Target, a DUF1488 family protein from Burkholderiales: MTEHDDDPESDFIESPLSQSVFRNGVAVRVEIYGDSRGGWILEIVDAANTSHVWNEHFETDQQALAEALRALDEEPLTFLGRATDRPLN

Starting antibody Fv: VH: EVQLQQPGPVLVKPGASVRMSCKASGYTYNLYLVNWVKQSHGKSLEWIGIILSSGGSTKYNQKFKGKATLTVDTSSSTAYMELNSLTSEDSAVYYCTRKDLPESGQRTKYYWGQGTSVTVSS VL: DVVLTQTPLSLPVNIGDQASISCKSTKSLVEEDRVASLDWYLQKPGQSPQLLIYLVSNRFSGVPDRFSGSGSGTDFTLKISRVEAEDLGVYYCFQRDYGYTFGSGTKLEIK

The predicted pose of the binder on its target:
Amino acid sequence: MTEHDDDPESDFIESPLSQSVFRNGVAVRVEIYGDSRGGWILEIVDAANTSHVWNEHFETDQQALAEALRALDEEPLTFLGRATDRPLN
Amino acid sequence: EVQLQQPGPVLVKPGASVRMSCKASGYTYNLYLVNWVKQSHGKSLEWIGIILSSGGSTKYNQKFKGKATLTVDTSSSTAYMELNSLTSEDSAVYYCTRKDLPESGQRTKYYWGQGTSVTVSS
Amino acid sequence: DVVLTQTPLSLPVNIGDQASISCKSTKSLVEEDRVASLDWYLQKPGQSPQLLIYLVSNRFSGVPDRFSGSGSGTDFTLKISRVEAEDLGVYYCFQRDYGYTFGSGTKLEIK
């Protein structure tokens, strides 16, 4: 990826803060991405491949990561991806 | 329930351009990611690039910069790829694959189109 | 610039055999407290690729439990405990930790 700002409009940017996280017994992939003109989108993908996308965009990718970690701390069962969330469909 | 519709085979002459569509049908979301993938005969899959529906932001595989252009039409839930300056090396099957980004926790995956076969022939 | 090399390139089997496919990365995919973003796809003849396994070891919905994935670092494996006719096709590993890269492919075919 070339670090060049000559034409930054509309670039898709995957934050280097995107990462898989194991926290409070929950394993997820935290995806943080956006464009050079807008805010950052936060997505958490749990072990059942369920996507949890925040409606709000974040001003910084650090804020997005902080929200992901807060959510994992406060609502870990939401992201557990176990048999209770196991899709039969 | 989401199905991706790609056009059928196209035959084009060297030096021309081709623009192919990837249209989602059924229930769709406004926020989604679309990737494009090339599969040449007898070769593995190659990632071309990704586009985000909001704002139309893109990232390209360096190999395809200048060759491929990705766009979206959010009103019709359709993504497009244009390939320019076609040569015989561009003959391949081109897949689009899409992941919807729902606000509520829902099981998601990248859905694949059936592919568009492009044949560049003089 | 990550390359995923799969072995073998062709894997002839009899129905009912166990099959094992290796995917090796030129760069260690994310470890420590993290799960590698490595997926497995099956492309059956005449079809588009289908997701089988995501995040190394998680079976996608509807994928039979005879498929299992494992691995870490540079070495990942897909196993099929008892091959069935519908399992024939080309298997690809795919990583998203350093750009987006498909493996070289492994064709599972009848002996």
């Amino acid at each position: 990826m070339t670090e060049h700002d000559d034409d930054p409009e509309s670039d898709f940017i995957e934050s280097p803060l995107s990462q898989s996280v194991f926290r409070n017994g929950v394993a997820v992939r935290v995806e943080i991405y956006g464009d050079s003109r807008g805010g950052w989108i936060l997505e958490i993908v749990d072990a059942a491949n369920t996507s949890h996308v925040w409606n709000e965009h974040f001003e910084t990718d650090q804020q997005a990561l902080a929200e992901a970690l807060r959510a994992l701390d406060e609502e870990p069962l939401t992201f557990l991806g176990r048999a209770t969330d196991r899709p039969l469909n | 329930e989401v199905q991706l519709q790609q056009p059928g085979p196209v035959l084009v002459k060297p030096g021309a351009s081709v623009r192919m569509s990837c249209k989602a049908s059924g229930y769709t979301y406004n926020l989604y990611l679309v990737n494009w993938v090339k599969q040449s005969h007898g070769k593995s899959l190659e990632w071309i690039g990704i586009i985000l529906s909001s704002g139309g932001s893109t990232k390209y595989n360096q190999k395809f910069k200048g060759k491929a252009t990705l766009t979206v039409d959010t009103s019709s839930s359709t993504a497009y790829m244009e390939l320019n300056s076609l040569t015989s090396e561009d003959s391949a099957v081109y897949y689009c694959t899409r992941k919807d980004l729902p606000e509520s926790g829902q099981r998601t995956k990248y859905y694949w189109g059936q592919g568009t076969s492009v044949t560049v022939s003089s | 610039d990550v390359v995923l090399t799969q072995t073998p390139l062709s894997l002839p089997v009899n129905i009912g055999d166990q099959a094992s496919i290796s995917c090796k990365s030129t760069k260690s995919l994310v470890e420590e407290d993290r799960v590698a973003s490595l997926d497995w796809y099956l492309q059956k003849p005449g079809q588009s690729p289908q997701l089988l396994i995501y995040l190394v070891s998680n079976r996608f919905s509807g994928v039979p439990d005879r498929f299992s994935g494992s691995g870490s670092g540079t070495d990942f494996t897909l196993k099929i405990s008892r091959v069935e006719a519908e399992d024939l096709g080309v298997y690809y590993c795919f990583q998203r930790d350093y750009g987006y890269t498909f493996g070289s492919g492994t064709k599972l075919e009848i002996k």

The site was mostly a face of β-strands, with hydrophobic Phe12, Tyr33, Ile41 and Val53 among acidic Glu31, Asp35 and Glu43. CDR-H2 covered Phe12, CDR-H3 ran along Asn49 and Ser51, and VL reached Gln19 and Arg29. Antibody residues are labeled VH or VL and numbered sequentially along each chain; unlabeled residues are the target's. All structures and binding effects here came from prediction, not from laboratory measurement.

With VH S54R, VH G55W and VL R34Q, predicted affinity rose over the start. The pose shifted, and VH Trp55 lay against Asp35, Gly39, Ile41 and His57, surface that glycine had left uncovered. VH Arg54 hydrogen-bonded to the Asn55 backbone, and VL Gln34 kept the Gln19 contact while adding a bond to the Ser20 backbone. Any of these could have helped, and all three were kept.

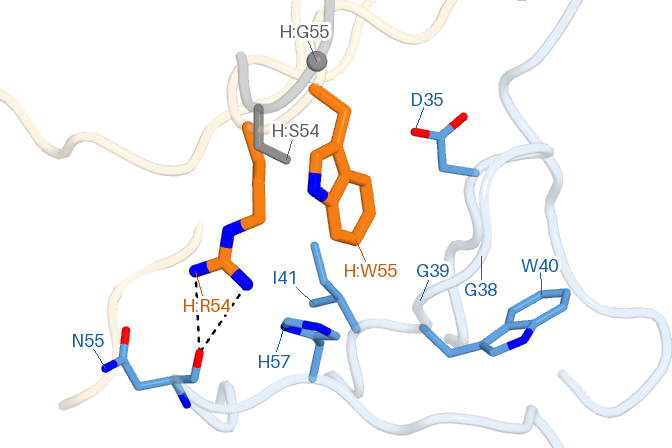
VH G55W and S54R near Asp35, Ile41, Asn55 and His57, with old side chains gray, new ones orange and target residues blue. Only one of the repeated predictions is pictured each time, with dashes for its possible hydrogen bonds; the text follows the consensus of the predictions, so the two can differ.

VL Q34T ranked lower than that design. Threonine only grazed Gln19 and lost Ser20, probably because it was too short to place a polar group at that backbone.

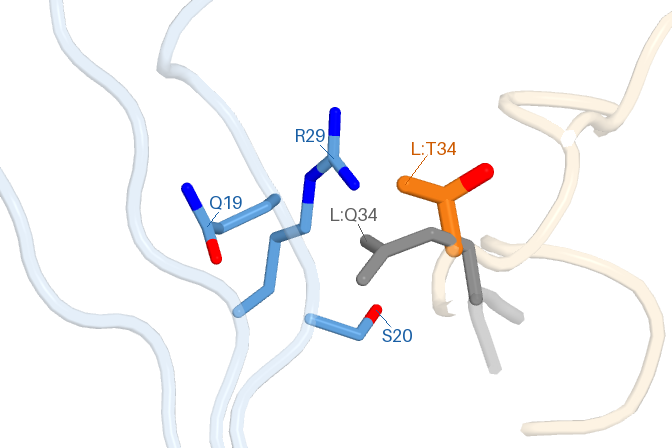
VL Q34T near Gln19, Ser20 and Arg29.

VH I50D, VH S57T and VL L55R were computed to be strongly unfavorable. No reliable pose emerged, so only the old contacts offer clues. Aspartate replaced a hydrophobic partner of Phe12, arginine replaced a leucine touching the positive Arg29, and threonine replaced the serine bonded to Asp35.

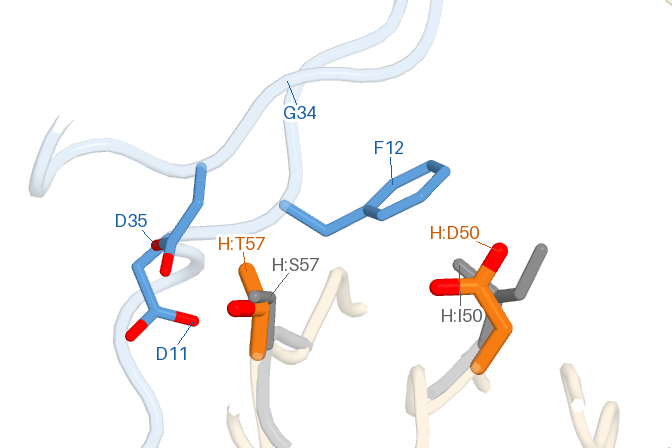
VH S57T and I50D overlaid on the earlier pose, near Phe12 and Asp35.

Computed binding went down sharply with VH L33I, VH K59T and VH P102H, and the pose was again uncertain. VH Leu33 and VH Lys59 had both touched Phe12, and VH Pro102 had touched Ser51. Two β-branched replacements may have disturbed the fit around Phe12.

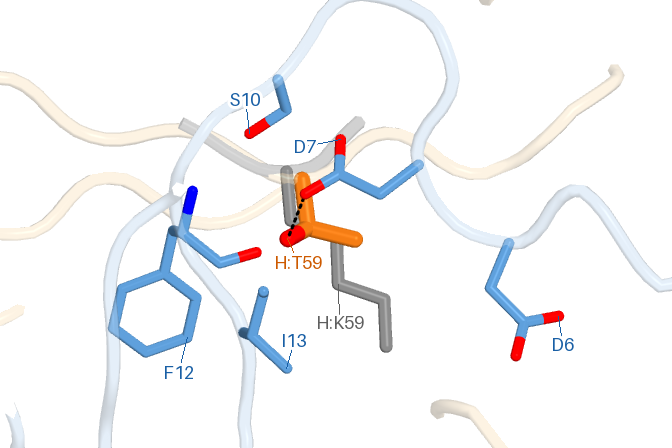
VH K59T near Ser10, Phe12 and Ile13.

VH S57D, VH R107P and VL Q34R ranked far lower. VH Asp57 bonded to Ser36 but brought a negative charge near Asp35, the serine's former partner. In the shifted pose, VH Trp55 left Asp35, Gly39 and Ile41. VL Arg34 lost Ser20, and the proline gave up arginine's bonds to Ala48 and Asp85.

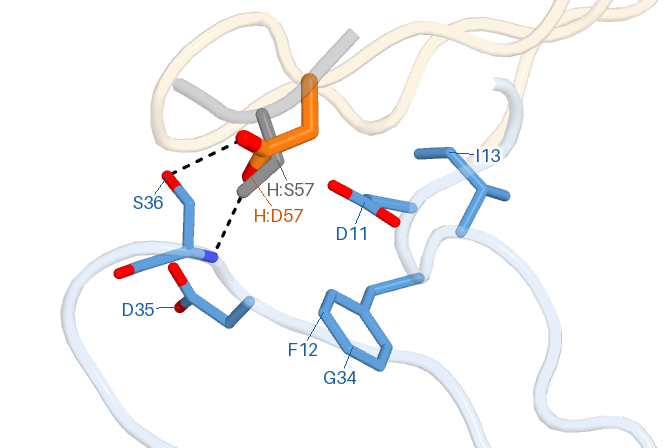
VH S57D near Phe12, Asp35 and Ser36.

For VH I50K, VH S57A and VH G105H, predicted affinity fell steeply. VH Lys50 gained a salt bridge to Glu14 and VH His105 reached Trp54, but alanine could not hydrogen-bond to Asp35. The pose moved and VH Trp55 lost Gly39, Ile41 and His57, which may have outweighed the gains.

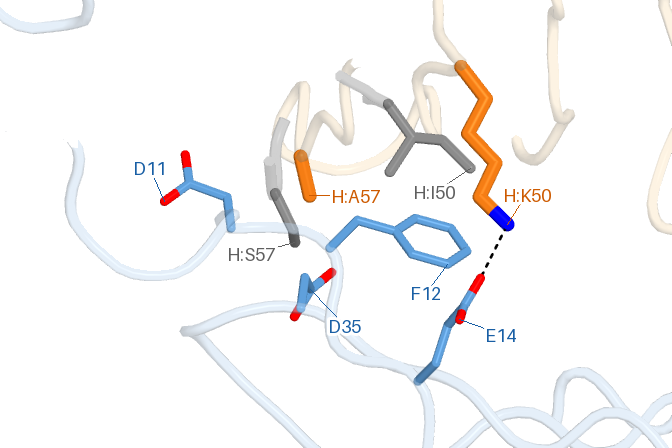
VH S57A and I50K near Phe12, Glu14 and Asp35.

Predicted affinity increased with VH R107P, VH T108Y and VL Y54G, although all three positions lost hydrogen bonds. VH Tyr108 rested on Asn49, which VL Gly54 now scarcely touched, and the proline made no lasting contact. Meanwhile, the backbones of VL Asn58 and VL Arg59 bonded to Asn49, and VL Asn58 met Ala47. Removing the VL tyrosine may have let CDR-L2 settle against this loop. This became the best design so far.

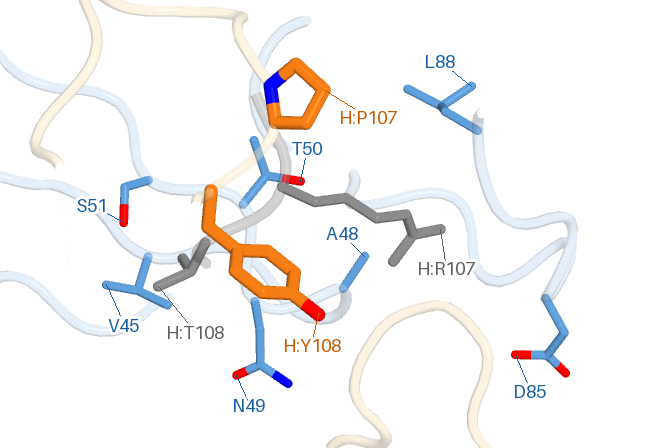
VH T108Y and R107P near Ala48, Asn49, Ser51 and Asp85.

VH K59E, VH L101Y and VH S104L made computed binding go down markedly. VH Glu59 still touched Phe12 but lost lysine's salt bridge to Glu14, a plausible cost on so acidic a surface. VH Tyr101 hydrogen-bonded to Tyr33 and Glu43 and VH Leu104 reached Trp54, while VH Glu103 lost Asn55.

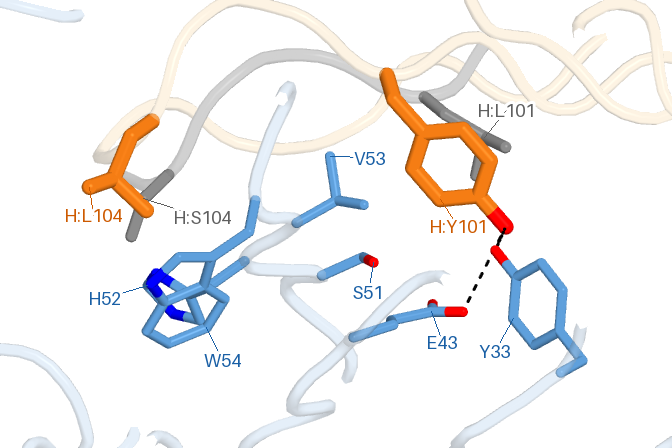
VH L101Y and S104L near Tyr33, Glu43, Val53 and Trp54.

A large decrease in predicted affinity followed VH S57G, VH S104T and VL Q34N. Glycine lost the Asp35 bond, and asparagine, one carbon shorter than glutamine, held neither Gln19 nor Ser20. VH Thr104 only brushed Val53, as serine had, so the two lost polar anchors were the likelier causes. The pose also shifted.

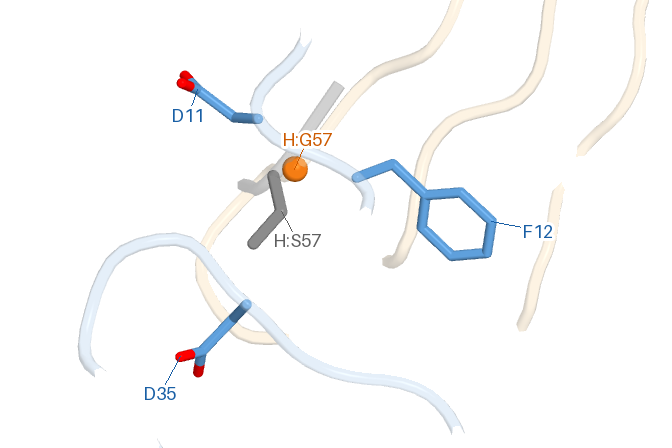
VH S57G near Asp11, Phe12 and Asp35.

VH S104P, with the reversions VH Y108T and VL G54Y, ranked much lower. The proline touched Val53, the threonine bonded to Ser51 and the tyrosine met Ala47. However, VL Asn58 lost its bond to Asn49 and VL Gln34 its bond to the Ser20 backbone, consistent with a bulky VL residue 54 displacing the light chain.

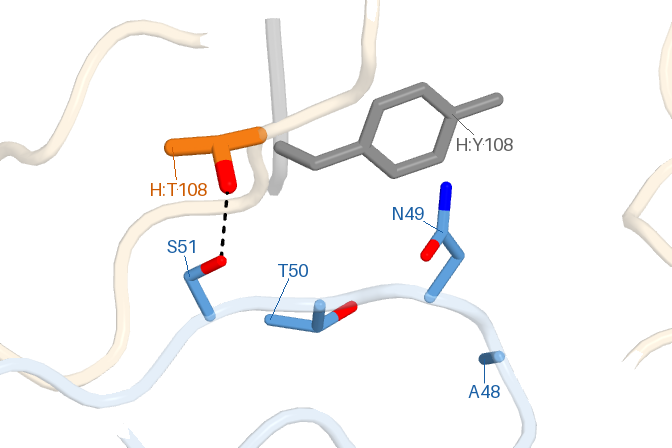
VH Y108T near Asn49, Thr50 and Ser51.

VH R54T, VH Q106F and VH Y108N left predicted affinity about level, and were not kept. VH Phe106 and VH Asn108 paired backbone to backbone with Ser51 and Asn49, while VH Trp55 traded Ile41 for Arg37. VH residue 54 was peripheral before and after. Neither the arginine nor the tyrosine appeared indispensable.

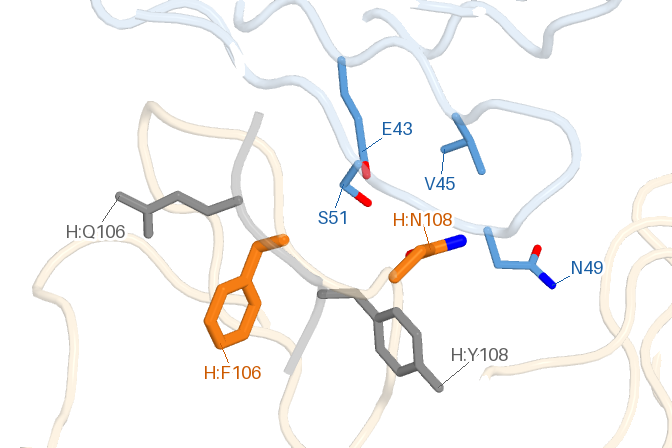
VH Y108N and Q106F near Val45, Asn49 and Ser51, with the old binder overlaid on the new pose.

Computed binding was also essentially unchanged by VH L31Q, VH L101F and VH P102G, which were set aside. Phenylalanine covered Tyr33 and Val53 as leucine had, suggesting room for either hydrophobic shape. VH Gln31 loosened the Ile41 contact, and the glycine replaced a proline that had hardly touched the target.

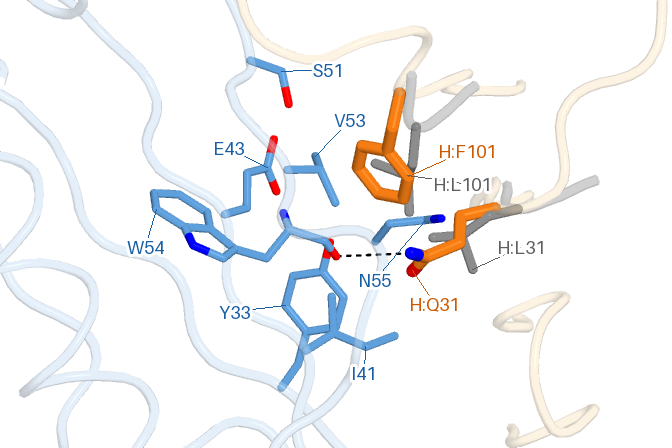
VH L101F and L31Q near Tyr33, Ile41 and Val53.

VH Q106E alone was computed to be favorable and became the best design so far. Both side chains made only glancing contact around Ser51, so the contacts do not explain the gain.

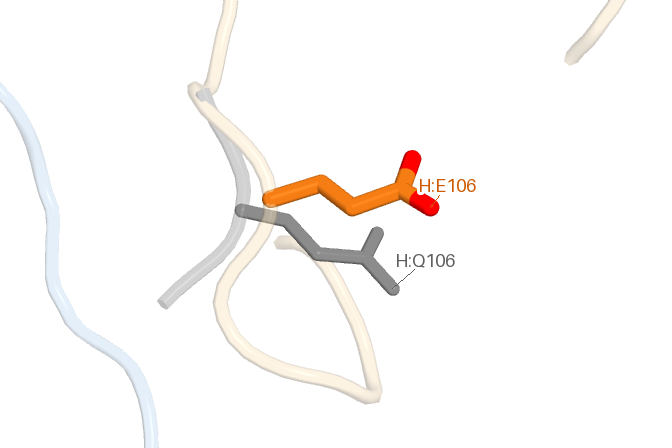
VH Q106E, with no target residue close enough to draw.

With VH K59F, predicted affinity fell sharply. Phenylalanine touched Ser10 and Phe12 but could not form the Glu14 salt bridge. The pose shifted, and VH Trp55 lost Gly34 and Gly39. Lysine probably suited this spot because its carbon chain lay against Phe12 while its charged tip met Glu14.

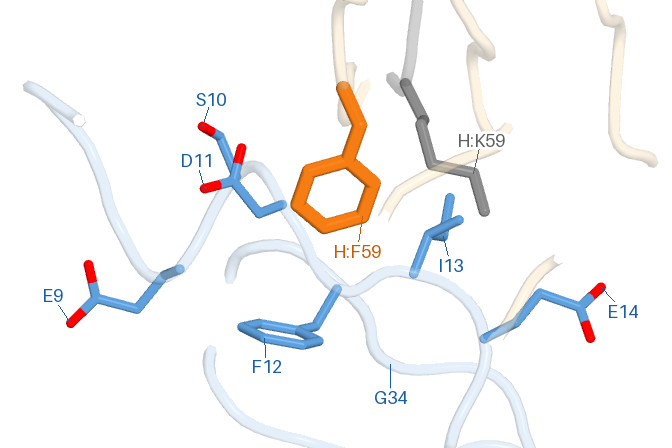
VH K59F near Ser10, Phe12 and Glu14.

VH P107R, VH Y108V and VL Q34R were computed to be highly unfavorable. Valine paired with the Asn49 backbone and touched Thr50 and Ser51, but the restored VH arginine only skimmed the target. VL Arg34 again lost Ser20, and the shifted pose cost CDR-H2 its hold on Asp11.

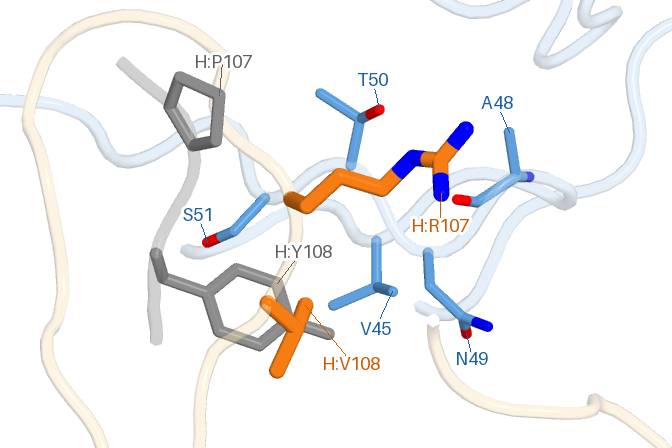
VH Y108V and P107R near Asn49, Thr50 and Ser51, with the old binder overlaid on the new pose.

Predicted affinity decreased greatly with VH R54F, VH S57N and VL Q34R. Phenylalanine lost the Asn55 backbone bond and found no steady partner. Asparagine bonded to the Gly34 backbone instead of Asp35 and left Asp11 and Phe12. VL Arg34 once more missed Ser20, and the pose moved.

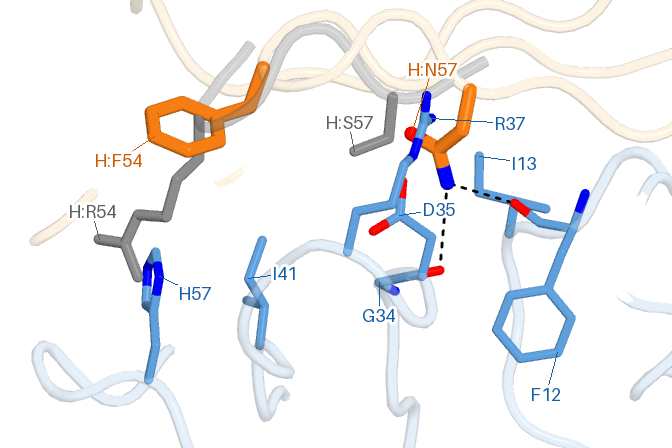
VH S57N and R54F near Phe12, Gly34, Asp35 and His57.

The best design overall carried VH S54R, G55W, Q106E, R107P and T108Y with VL R34Q and Y54G. It ranked far higher than the start, with a confidently predicted interface.

Final sequence: VH: EVQLQQPGPVLVKPGASVRMSCKASGYTYNLYLVNWVKQSHGKSLEWIGIILSRWGSTKYNQKFKGKATLTVDTSSSTAYMELNSLTSEDSAVYYCTRKDLPESGEPYKYYWGQGTSVTVSS VL: DVVLTQTPLSLPVNIGDQASISCKSTKSLVEEDQVASLDWYLQKPGQSPQLLIGLVSNRFSGVPDRFSGSGSGTDFTLKISRVEAEDLGVYYCFQRDYGYTFGSGTKLEIK

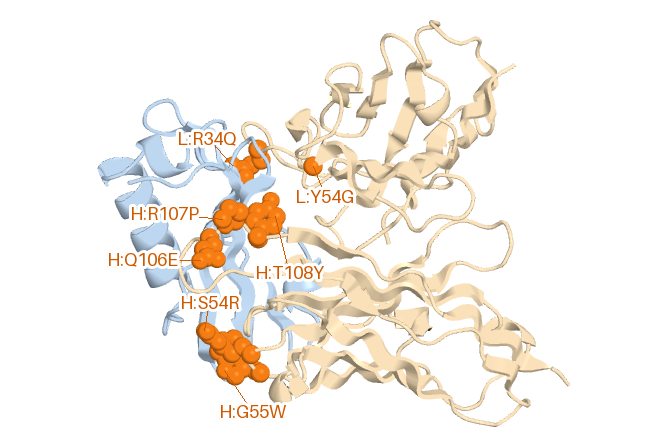
The final complex, with the target pale blue, the binder pale orange and side chains changed from the start as orange spheres.

Against this target, the predictions favor hydrophobic cover for Phe12, Tyr33, Ile41 and Val53. That came from VH Leu33, Ile50 and Leu52, tryptophan at VH 55, and leucine or phenylalanine at VH 101. Around this core they favor polar side chains of the right length and charge. The best evidence, from single mutations, supports VH Lys59 bridging to Glu14 and VL Gln34 reaching the Ser20 backbone. VH Ser57 also looks worth keeping for Asp35: every design replacing it ranked far lower, though each carried other mutations. The salt bridges from VH Lys99 to Glu43 and VL Arg96 to Glu31 were present at the start and finish, but neither residue was mutated.

At the Asn49 loop, the predictions favor glycine at VL 54 together with VH Pro107 and Tyr108, although asparagine at VH 108 was tolerated in combination. They also prefer glutamate to glutamine at VH 106, for no evident structural reason. They argue against charged residues at VH 50, acids beside Asp35 or Glu14, and shorter side chains or arginine at VL 34. New contacts were generally a poor trade when they came with the loss of these polar anchors.